Computed redesign of a nanobody against a *Bartonella* cobalamin biosynthesis protein

The target is a cobalamin biosynthesis protein from an unclassified *Bartonella*, and the sequence shown may be only one domain of it. Cobalamin is vitamin B12.

Target sequence: MMCDIIKKKYCLAVGASSKANNIDAVKELQQALDGLEIQFSFIATLDKFRHSVWLPYLESYFAVPIFLLPISSLQKHQPHIEKPSMKVFQETGYYGIAEALALAAFDGNAKLIVPKTVCCGFTYAIACENF

The binder is a nanobody of 125 residues.

Starting nanobody: QVQLVESGGGSVQAGGSLRLSCAASGSTSNIRVMGWFRQAPGKEREGVAALLRRTGRTYYADSVKGRFTVSLDNAKNTVYLQMNSLKPEDTALYYCAAHSVTRPSGTNRGTTTYWGQGTQVTVSA

Here is the predicted structure of the unmutated complex.
Amino acid sequence: MMCDIIKKKYCLAVGASSKANNIDAVKELQQALDGLEIQFSFIATLDKFRHSVWLPYLESYFAVPIFLLPISSLQKHQPHIEKPSMKVFQETGYYGIAEALALAAFDGNAKLIVPKTVCCGFTYAIACENF
Amino acid sequence: QVQLVESGGGSVQAGGSLRLSCAASGSTSNIRVMGWFRQAPGKEREGVAALLRRTGRTYYADSVKGRFTVSLDNAKNTVYLQMNSLKPEDTALYYCAAHSVTRPSGTNRGTTTYWGQGTQVTVSA
Repeated sequence: MMCDIIKKKYCLAVGASSKANNIDAVKELQQALDGLEIQFSFIATLDKFRHSVWLPYLESYFAVPIFLLPISSLQKHQPHIEKPSMKVFQETGYYGIAEALALAAFDGNAKLIVPKTVCCGFTYAIACENF
Repeated sequence: QVQLVESGGGSVQAGGSLRLSCAASGSTSNIRVMGWFRQAPGKEREGVAALLRRTGRTYYADSVKGRFTVSLDNAKNTVYLQMNSLKPEDTALYYCAAHSVTRPSGTNRGTTTYWGQGTQVTVSA
């Protein structure tokens, strides 16, 4: 709401499992995101996904810049995530990747408007910059 | 309308190589992504490799990184998949796919996926 009034920027943060290779999974994610009626300013994802097969379909569909962030940049945003995961913490040392990625894309000057959401092998979160 | 014709499939022993080709014809100007998918019996079709036409950047499934290389010959509208170090798990029907995007900006987007008929790749142990 407040982001729409002042023309604030929106970030879509995306992570993926191996199941995200399915074209139907990519289309399902696109449909879910279109239902939110948000014009994203950019997409953020981890650097390890720079060559992932799903990325060009999202890039072409939304036609916005892709920012690749190192996982280390997520550390200071761990206390601010809304849906922590102990499983992810045990595997990575981070309680949440998608939400931290969305916050890190604005260097923490943002709020989550869509918390971590799982869809068909994708995990995403959406943040809007603060003012 | 876009037509895609694959070739290059066949049988090979594990460790071998194959090169798939996919020639695109018709109304190709709105194609943004060309790539390869595969489907093994009883499994869902999965993405293998993709190439973003505008930039030439290439993308791969984790299971094929370092073994497969996708490339495009723009003059021939032909995408290739070089498959090296093949494993029995790579056995599948391989499809060429072309993604067309008609509204590349804004929230009202249309996509069309064109598929080839598929070419069989069989890797024996």

Residues are numbered sequentially along each chain as shown, not by an antibody scheme. The site combines two helical stretches of the target, one running from I23 to D34 and the other from L55 to F62, with the loops at N21–N22 and R50–V53. In the starting model, binder residue Y59 in CDR2 covered the target's R50–P56 segment, while CDR3 lay over Y57, S60, Y61 and F62. Framework residues E44, G47 and Y60 added hydrogen bonds at the loops.

The structures are computed models, and each effect reported here rests on how a structure prediction model scored the interface; nothing was measured. Each design altered the best one so far, called the parent.

1. The first design carried Y59→W, and its predicted consequence for complex formation with the target was a large loss. In the parent, Y59 of CDR2 packed against R50, H51, S52, L55 and P56 of the target. With tryptophan there, the model no longer settled on a reliable placement, so no new contacts can be described. Tryptophan is aromatic too, but it is larger and lacks tyrosine's hydroxyl, and either difference may have mattered. The parent was kept.

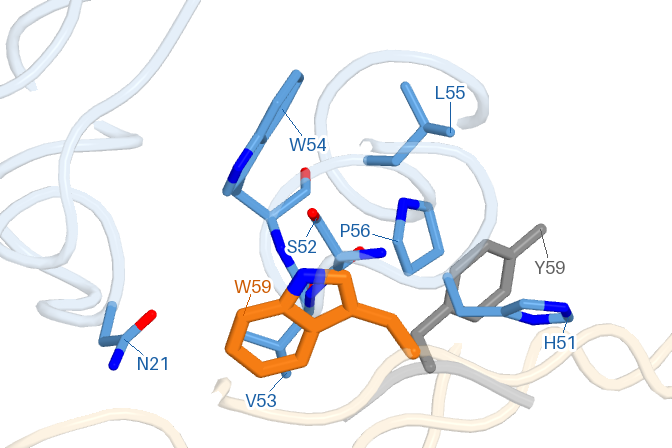
Y59→W laid onto the earlier pose, with the old side chain in gray, the new one in orange and target residues, including H51, L55 and P56, in blue. Throughout, dashed lines are the polar contacts of just the one model drawn; the text counts only contacts that most of the models share.

2. Once A50→V/Y59→N was introduced, the nanobody became a much weaker binder by prediction. Both positions are in CDR2: A50 had packed on the target's Y57, and Y59 on the R50–P56 segment. Neither new side chain was placed with confidence. Asparagine is small and polar, so it probably could not replace the broad tyrosine contact, but the pair does not show how much valine contributed. The parent stayed in place.

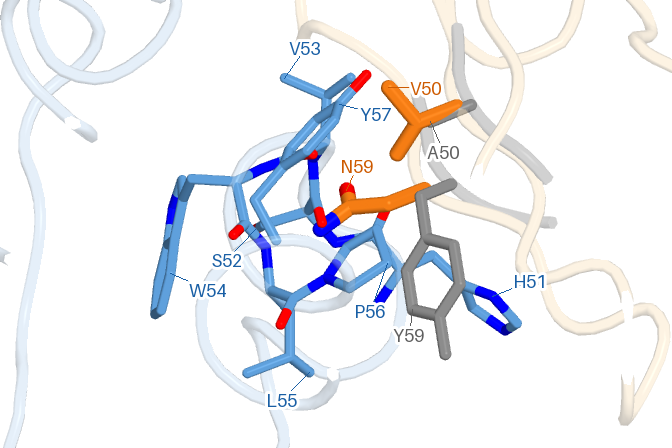
A50→V/Y59→N laid onto the earlier pose, near target residues H51, L55, P56 and Y57.

3. With Y59→L/R109→A taken on, engagement with the target was predicted to be severely impaired. R109, in CDR3, had reached the backbone of the target's Y61 with a hydrogen bond from its side chain and had packed on Y61 and F62. Alanine has neither the charge nor the length to do this, and leucine at 59 has no aromatic ring. The model gave no dependable pose, and the two effects cannot be separated. The parent was unchanged.

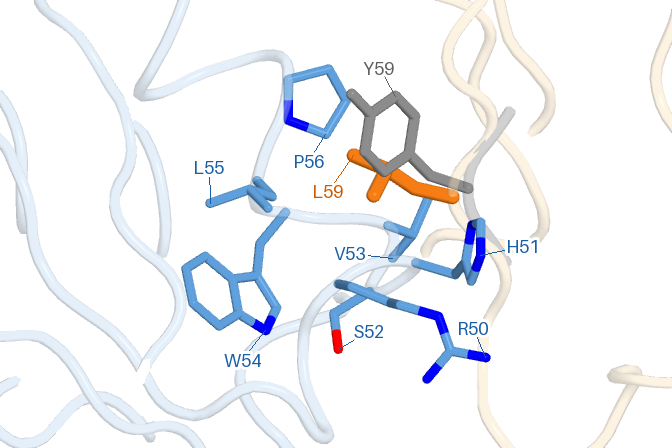
Y59→L laid onto the earlier pose, near target residues R50, H51, L55 and P56.

4. Relative to the parent, V101→L was predicted to make the interaction with the target weaker, though not drastically. V101 is in CDR3 and had packed on S60 of the target. Leucine is just as hydrophobic but larger, so the added bulk may have been unwelcome. Without a trustworthy pose, the contacts cannot confirm that. The design was set aside.

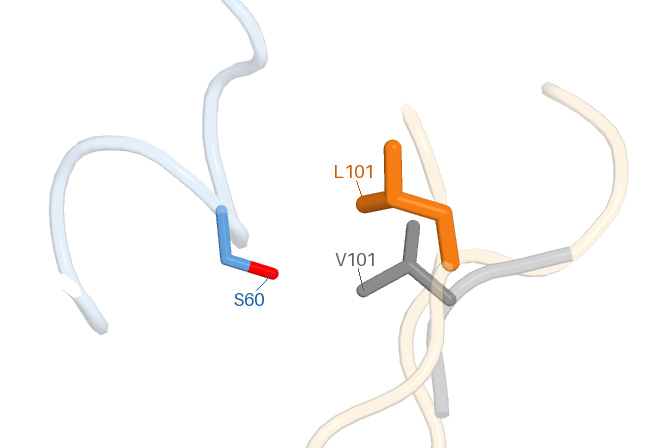
V101→L beside target residue S60.

5. Variant G110→E/T111→S, scored against the target, showed a large predicted gain in affinity, and it became the new parent. Both positions are in CDR3. G110 had made no steady contact, and E110 only grazed the target's Y61; S111 kept the packing on Y61 that T111 had made. The clearer changes were nearby: R109 now formed a salt bridge with D34 of the target, and L52 packed on P56. That added charge pairing may explain part of the gain, but neither substitution was tested alone.

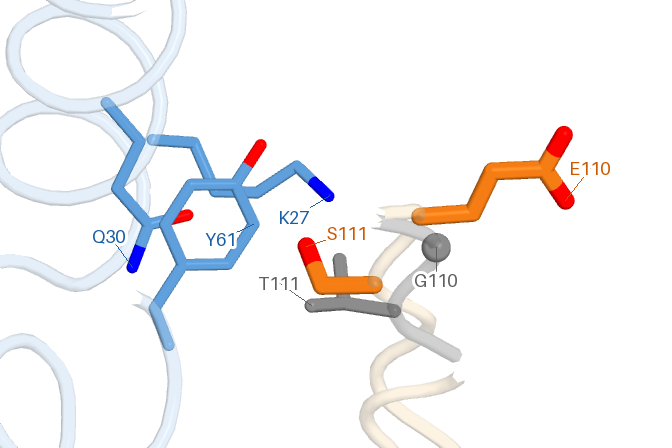
G110→E/T111→S near target residues K27, Q30 and Y61.

6. The next design carried R54→H/R57→H, and its predicted consequence for complex formation was essentially no difference. In CDR2 of the parent, R54 had paired its charge with E59 of the target, while R57 had made no steady contact. Neither histidine made one either. A50 did pack on the target's Y57 in the new model, which may have offset the lost salt bridge. With nothing gained overall, the parent was retained.

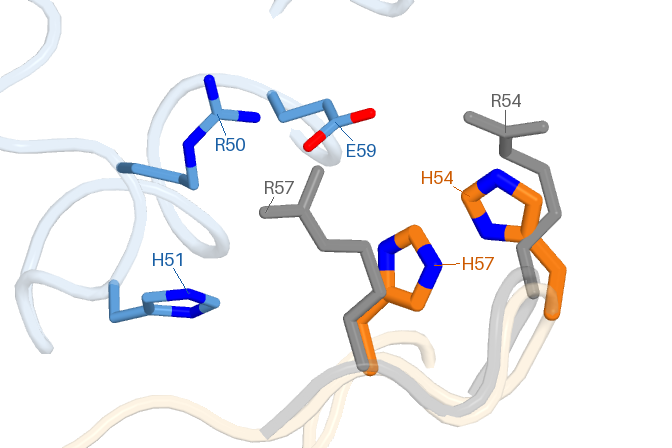
R54→H/R57→H near target residues R50, H51 and E59.

7. Once H99→Y was introduced, the nanobody became a tighter binder by prediction, and this design was carried forward as the parent. H99 in CDR3 had packed on Y57 of the target. Y99 kept that packing and added a hydrogen bond to Q30. A larger aromatic ring with a polar hydroxyl plausibly suits a spot where an aromatic and a polar target residue lie within reach. As this was a single substitution, the gain belongs to it.

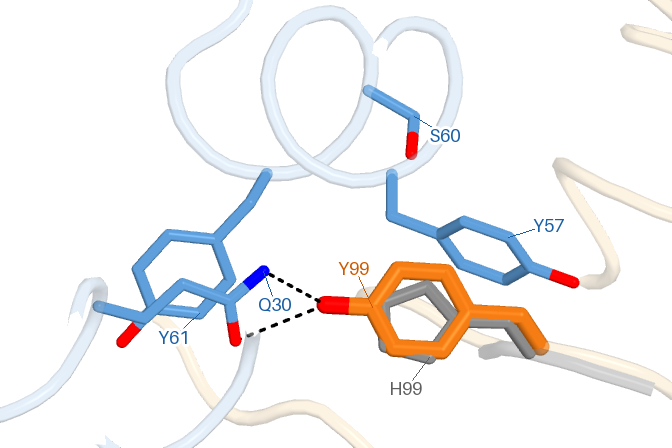
H99→Y near target residues Q30, Y57, S60 and Y61.

8. With L52→F taken on, engagement with the target was predicted to be impaired. L52 in CDR2 packed on P56 and E59 of the target. Phenylalanine held both contacts and also reached S60, so the contact list alone does not explain the loss. One possibility is that the larger ring fitted less comfortably. The design was not carried forward.

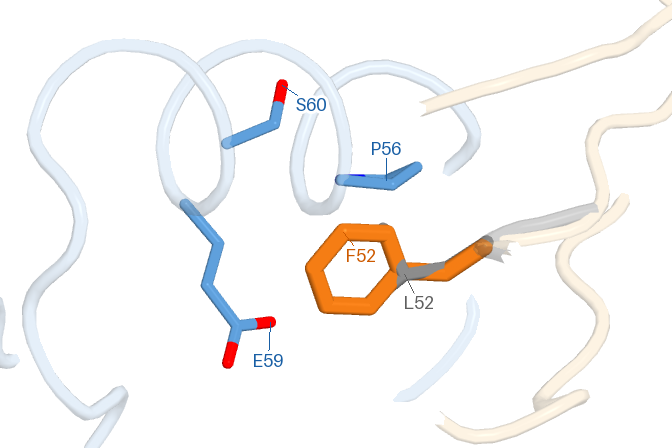
L52→F near target residues P56, E59 and S60.

9. Relative to the parent, G35→L/A50→G was predicted to make the interaction much weaker. G35 in CDR1 had only brushed the target's Y57, and A50 had lightly touched V53, P56 and Y57. L35 packed on Y57, but G50 touched nothing steadily, and V33 and F37 both lost their packing on Y57. The bulkier leucine may have displaced these neighbors, though the pair leaves that unproven. The parent stood.

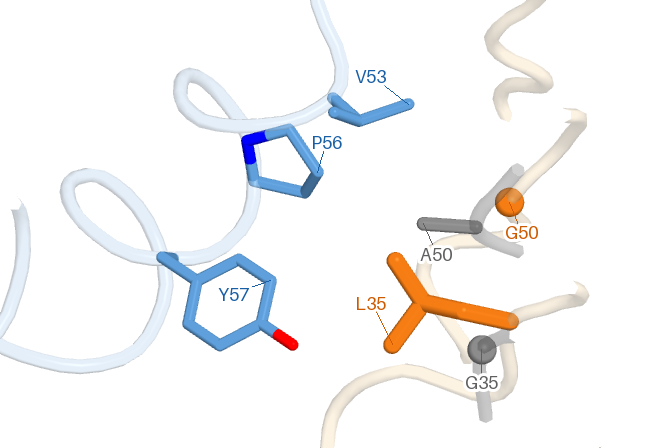
G35→L/A50→G near target residues V53, P56 and Y57.

10. Variant Y59→D, scored against the target, showed a large predicted loss in affinity. Y59 still packed on R50, H51, S52, L55 and P56 in the parent. Aspartate is small and charged, without an aromatic ring to spread over L55 and P56. The presence of R50 was evidently not enough to make an acid acceptable, and no reliable pose emerged. The design was dropped.

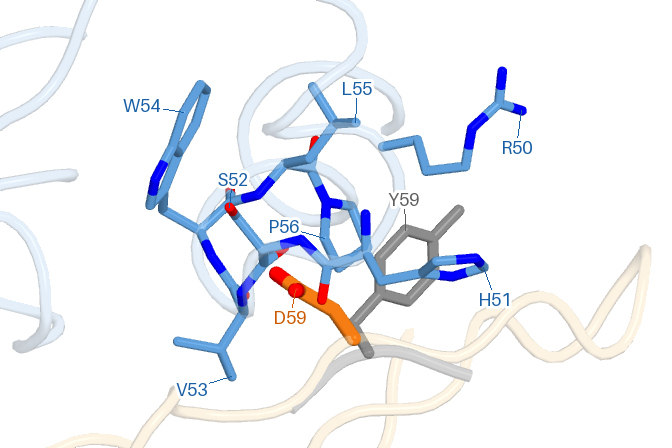
Y59→D laid onto the earlier pose, near target residues R50, H51, L55 and P56.

11. The next design carried Y99→D, and its predicted consequence for complex formation was a large loss. D99 formed a salt bridge with K27 of the target and still packed on Y57, while S111 and T113 gained hydrogen bonds to K27. Against that, the hydrogen bond to Q30 disappeared and L52 no longer packed on P56. The new polar contacts apparently did not make up for losing the tyrosine. The parent kept Y99.

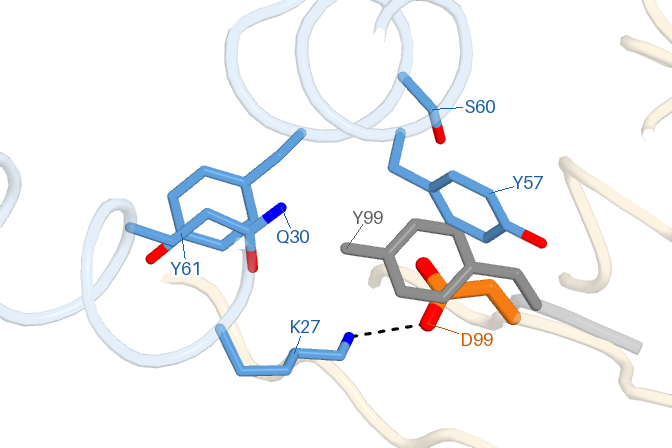
Y99→D near target residues K27, Q30, Y57, S60 and Y61.

12. Once G35→F/R109→Y was introduced, the nanobody became a much weaker binder by prediction. G35 had sat lightly against Y57 of the target, while R109 had held its salt bridge with D34 and packed on Y61 and F62. Tyrosine can offer a ring but not the positive charge that D34 had been paired with. Neither new residue was placed reliably, and the large side chain at 35 may share the blame. The parent remained.

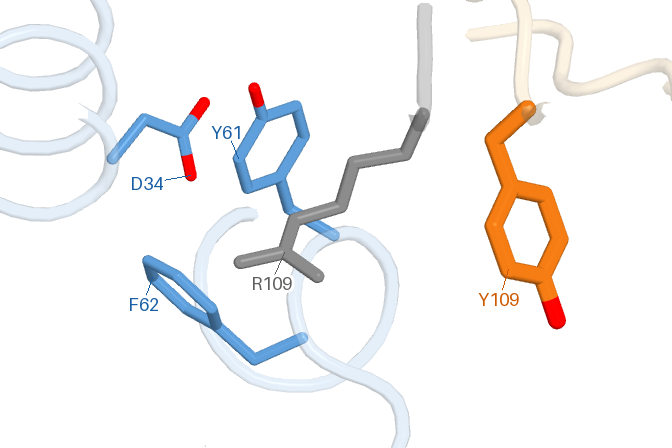
R109→Y laid onto the earlier pose, near target residues D34, Y61 and F62.

13. With R32→K/Y59→R taken on, engagement with the target was predicted to be severely impaired. K32 in CDR1 still packed on S60, as R32 had. R59 made a hydrogen bond to the backbone of R50 and packed on R50, H51 and P56, but lost S52 and L55. K65 gained packing on H51, while L52 lost P56. Placing a positive charge beside the target's R50 may have been unfavorable. The design was not adopted.

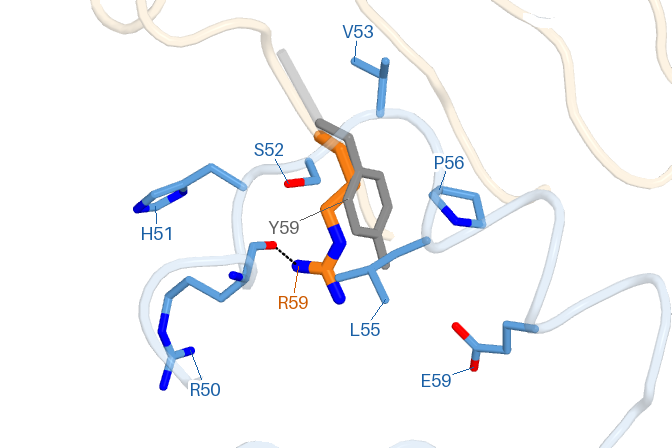
Y59→R near target residues R50, H51, S52, L55 and P56.

14. Relative to the parent, Y59→V/V101→S was predicted to make the interaction much weaker. Y59 had covered the R50–P56 segment, and V101 in the current parent packed on Y61 of the target. Valine is hydrophobic but far smaller than tyrosine, and serine is more polar than valine. Neither was placed with confidence, and the pair does not divide the loss between them. The parent was kept.

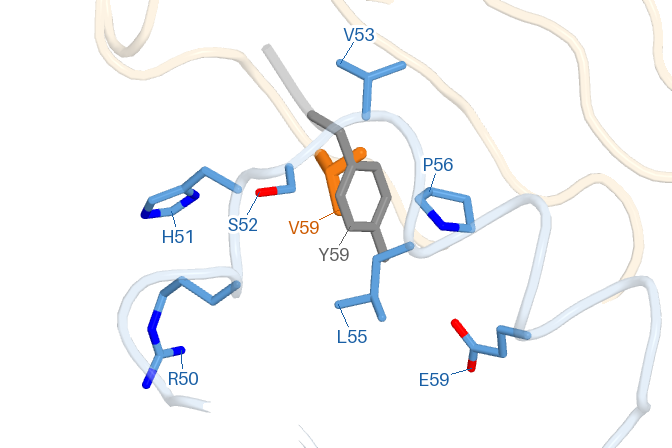
Y59→V near target residues R50, H51, L55 and P56.

15. Variant T58→Q/Y99→T, scored against the target, showed a predicted loss in affinity, plain rather than severe. The backbone of T58 had hydrogen-bonded to H51 of the target, whereas Q58 barely met that residue. T99 still packed on Y57 but lost the hydrogen bond to Q30, perhaps because threonine is much smaller than tyrosine. Either change could have contributed. The parent was unchanged.

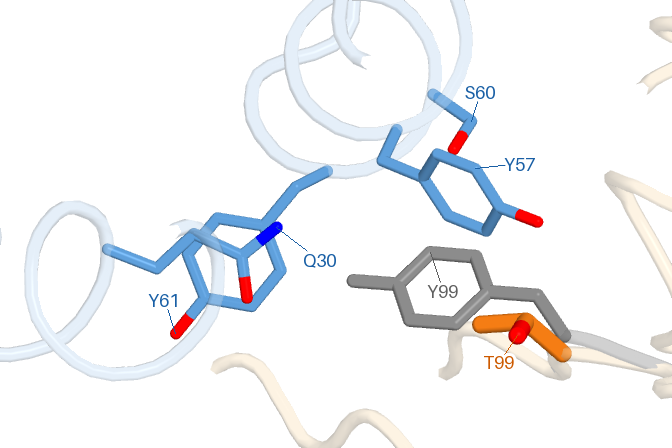
Y99→T near target residues Q30, Y57, S60 and Y61.

16. The next design carried Y59→Q/S111→T, and its predicted consequence for complex formation was a large loss. S111 had packed on Y61 of the target, and Y59 on the R50–P56 segment. Glutamine has reasonable length and polarity but no ring, which may be what this surface missed. No dependable pose was obtained, and the part played by S111→T remains unknown. The design was discarded.

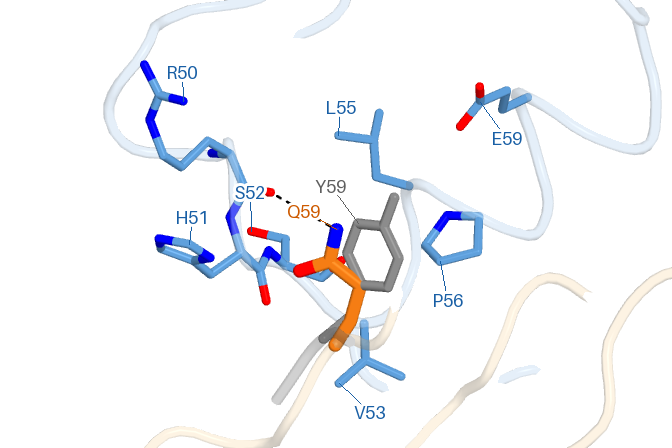
Y59→Q near target residues R50, H51, L55 and P56.

17. Once V101→S was introduced alone, the nanobody became a weaker binder by prediction. V101 had packed on the target's Y61; S101 made only a faint contact with S60. Losing a hydrophobic side chain beside an aromatic residue is a likely reason. The parent was again retained.

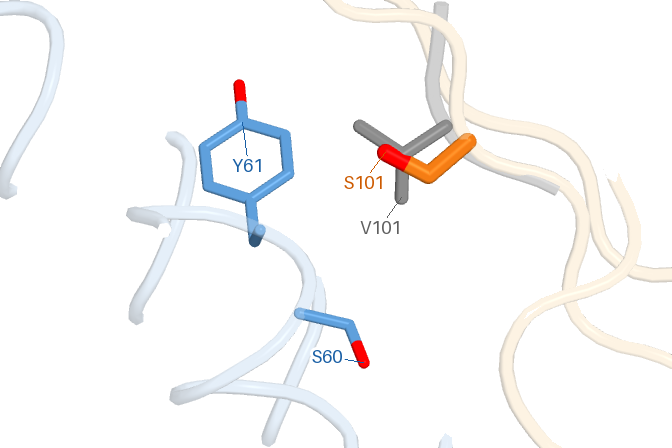
V101→S near target residues S60 and Y61.

The best design overall was therefore the parent set by H99→Y, which also carried G110→E/T111→S. It was predicted to bind far better than the starting nanobody, with a confidently modelled interface.

Final nanobody: QVQLVESGGGSVQAGGSLRLSCAASGSTSNIRVMGWFRQAPGKEREGVAALLRRTGRTYYADSVKGRFTVSLDNAKNTVYLQMNSLKPEDTALYYCAAYSVTRPSGTNRESTTYWGQGTQVTVSA

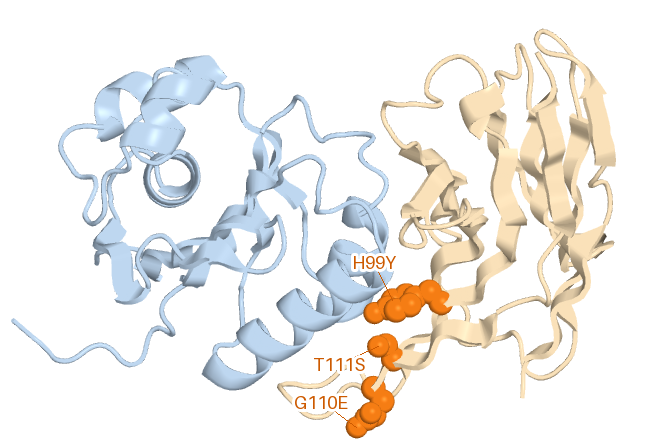
The whole final complex, with the target in pale blue, the binder in pale orange and side chains that differ from the start as orange spheres.

What this target wants, as far as the predictions go, is first a tyrosine at binder position 59, lying over R50, H51, S52, L55 and P56. Every replacement tried there came with a large predicted loss, whether larger, smaller, aliphatic, polar or charged; tryptophan and aspartate showed this alone, the others only in pairs. At position 99 the predictions favor tyrosine, which packs on Y57 and hydrogen-bonds to Q30. Aspartate is best avoided there despite K27 nearby, and threonine looked poor, though only alongside T58→Q.

Position 101 favors valine: both leucine and serine alone were predicted to weaken binding. Position 52 favors leucine over phenylalanine. At 109, arginine can pair with D34 and pack on Y61 and F62, and it is prudent to keep it, although its replacements were tested only with other changes. The same doubt covers small residues at 35 and 50, where the changes tried came in losing pairs. Glutamate at 110 with serine at 111 is favored as a pair, while arginine at 54 and 57 appears replaceable by histidine. The framework contacts of F37, E44, G47 and Y60 were never varied, so their importance remains open.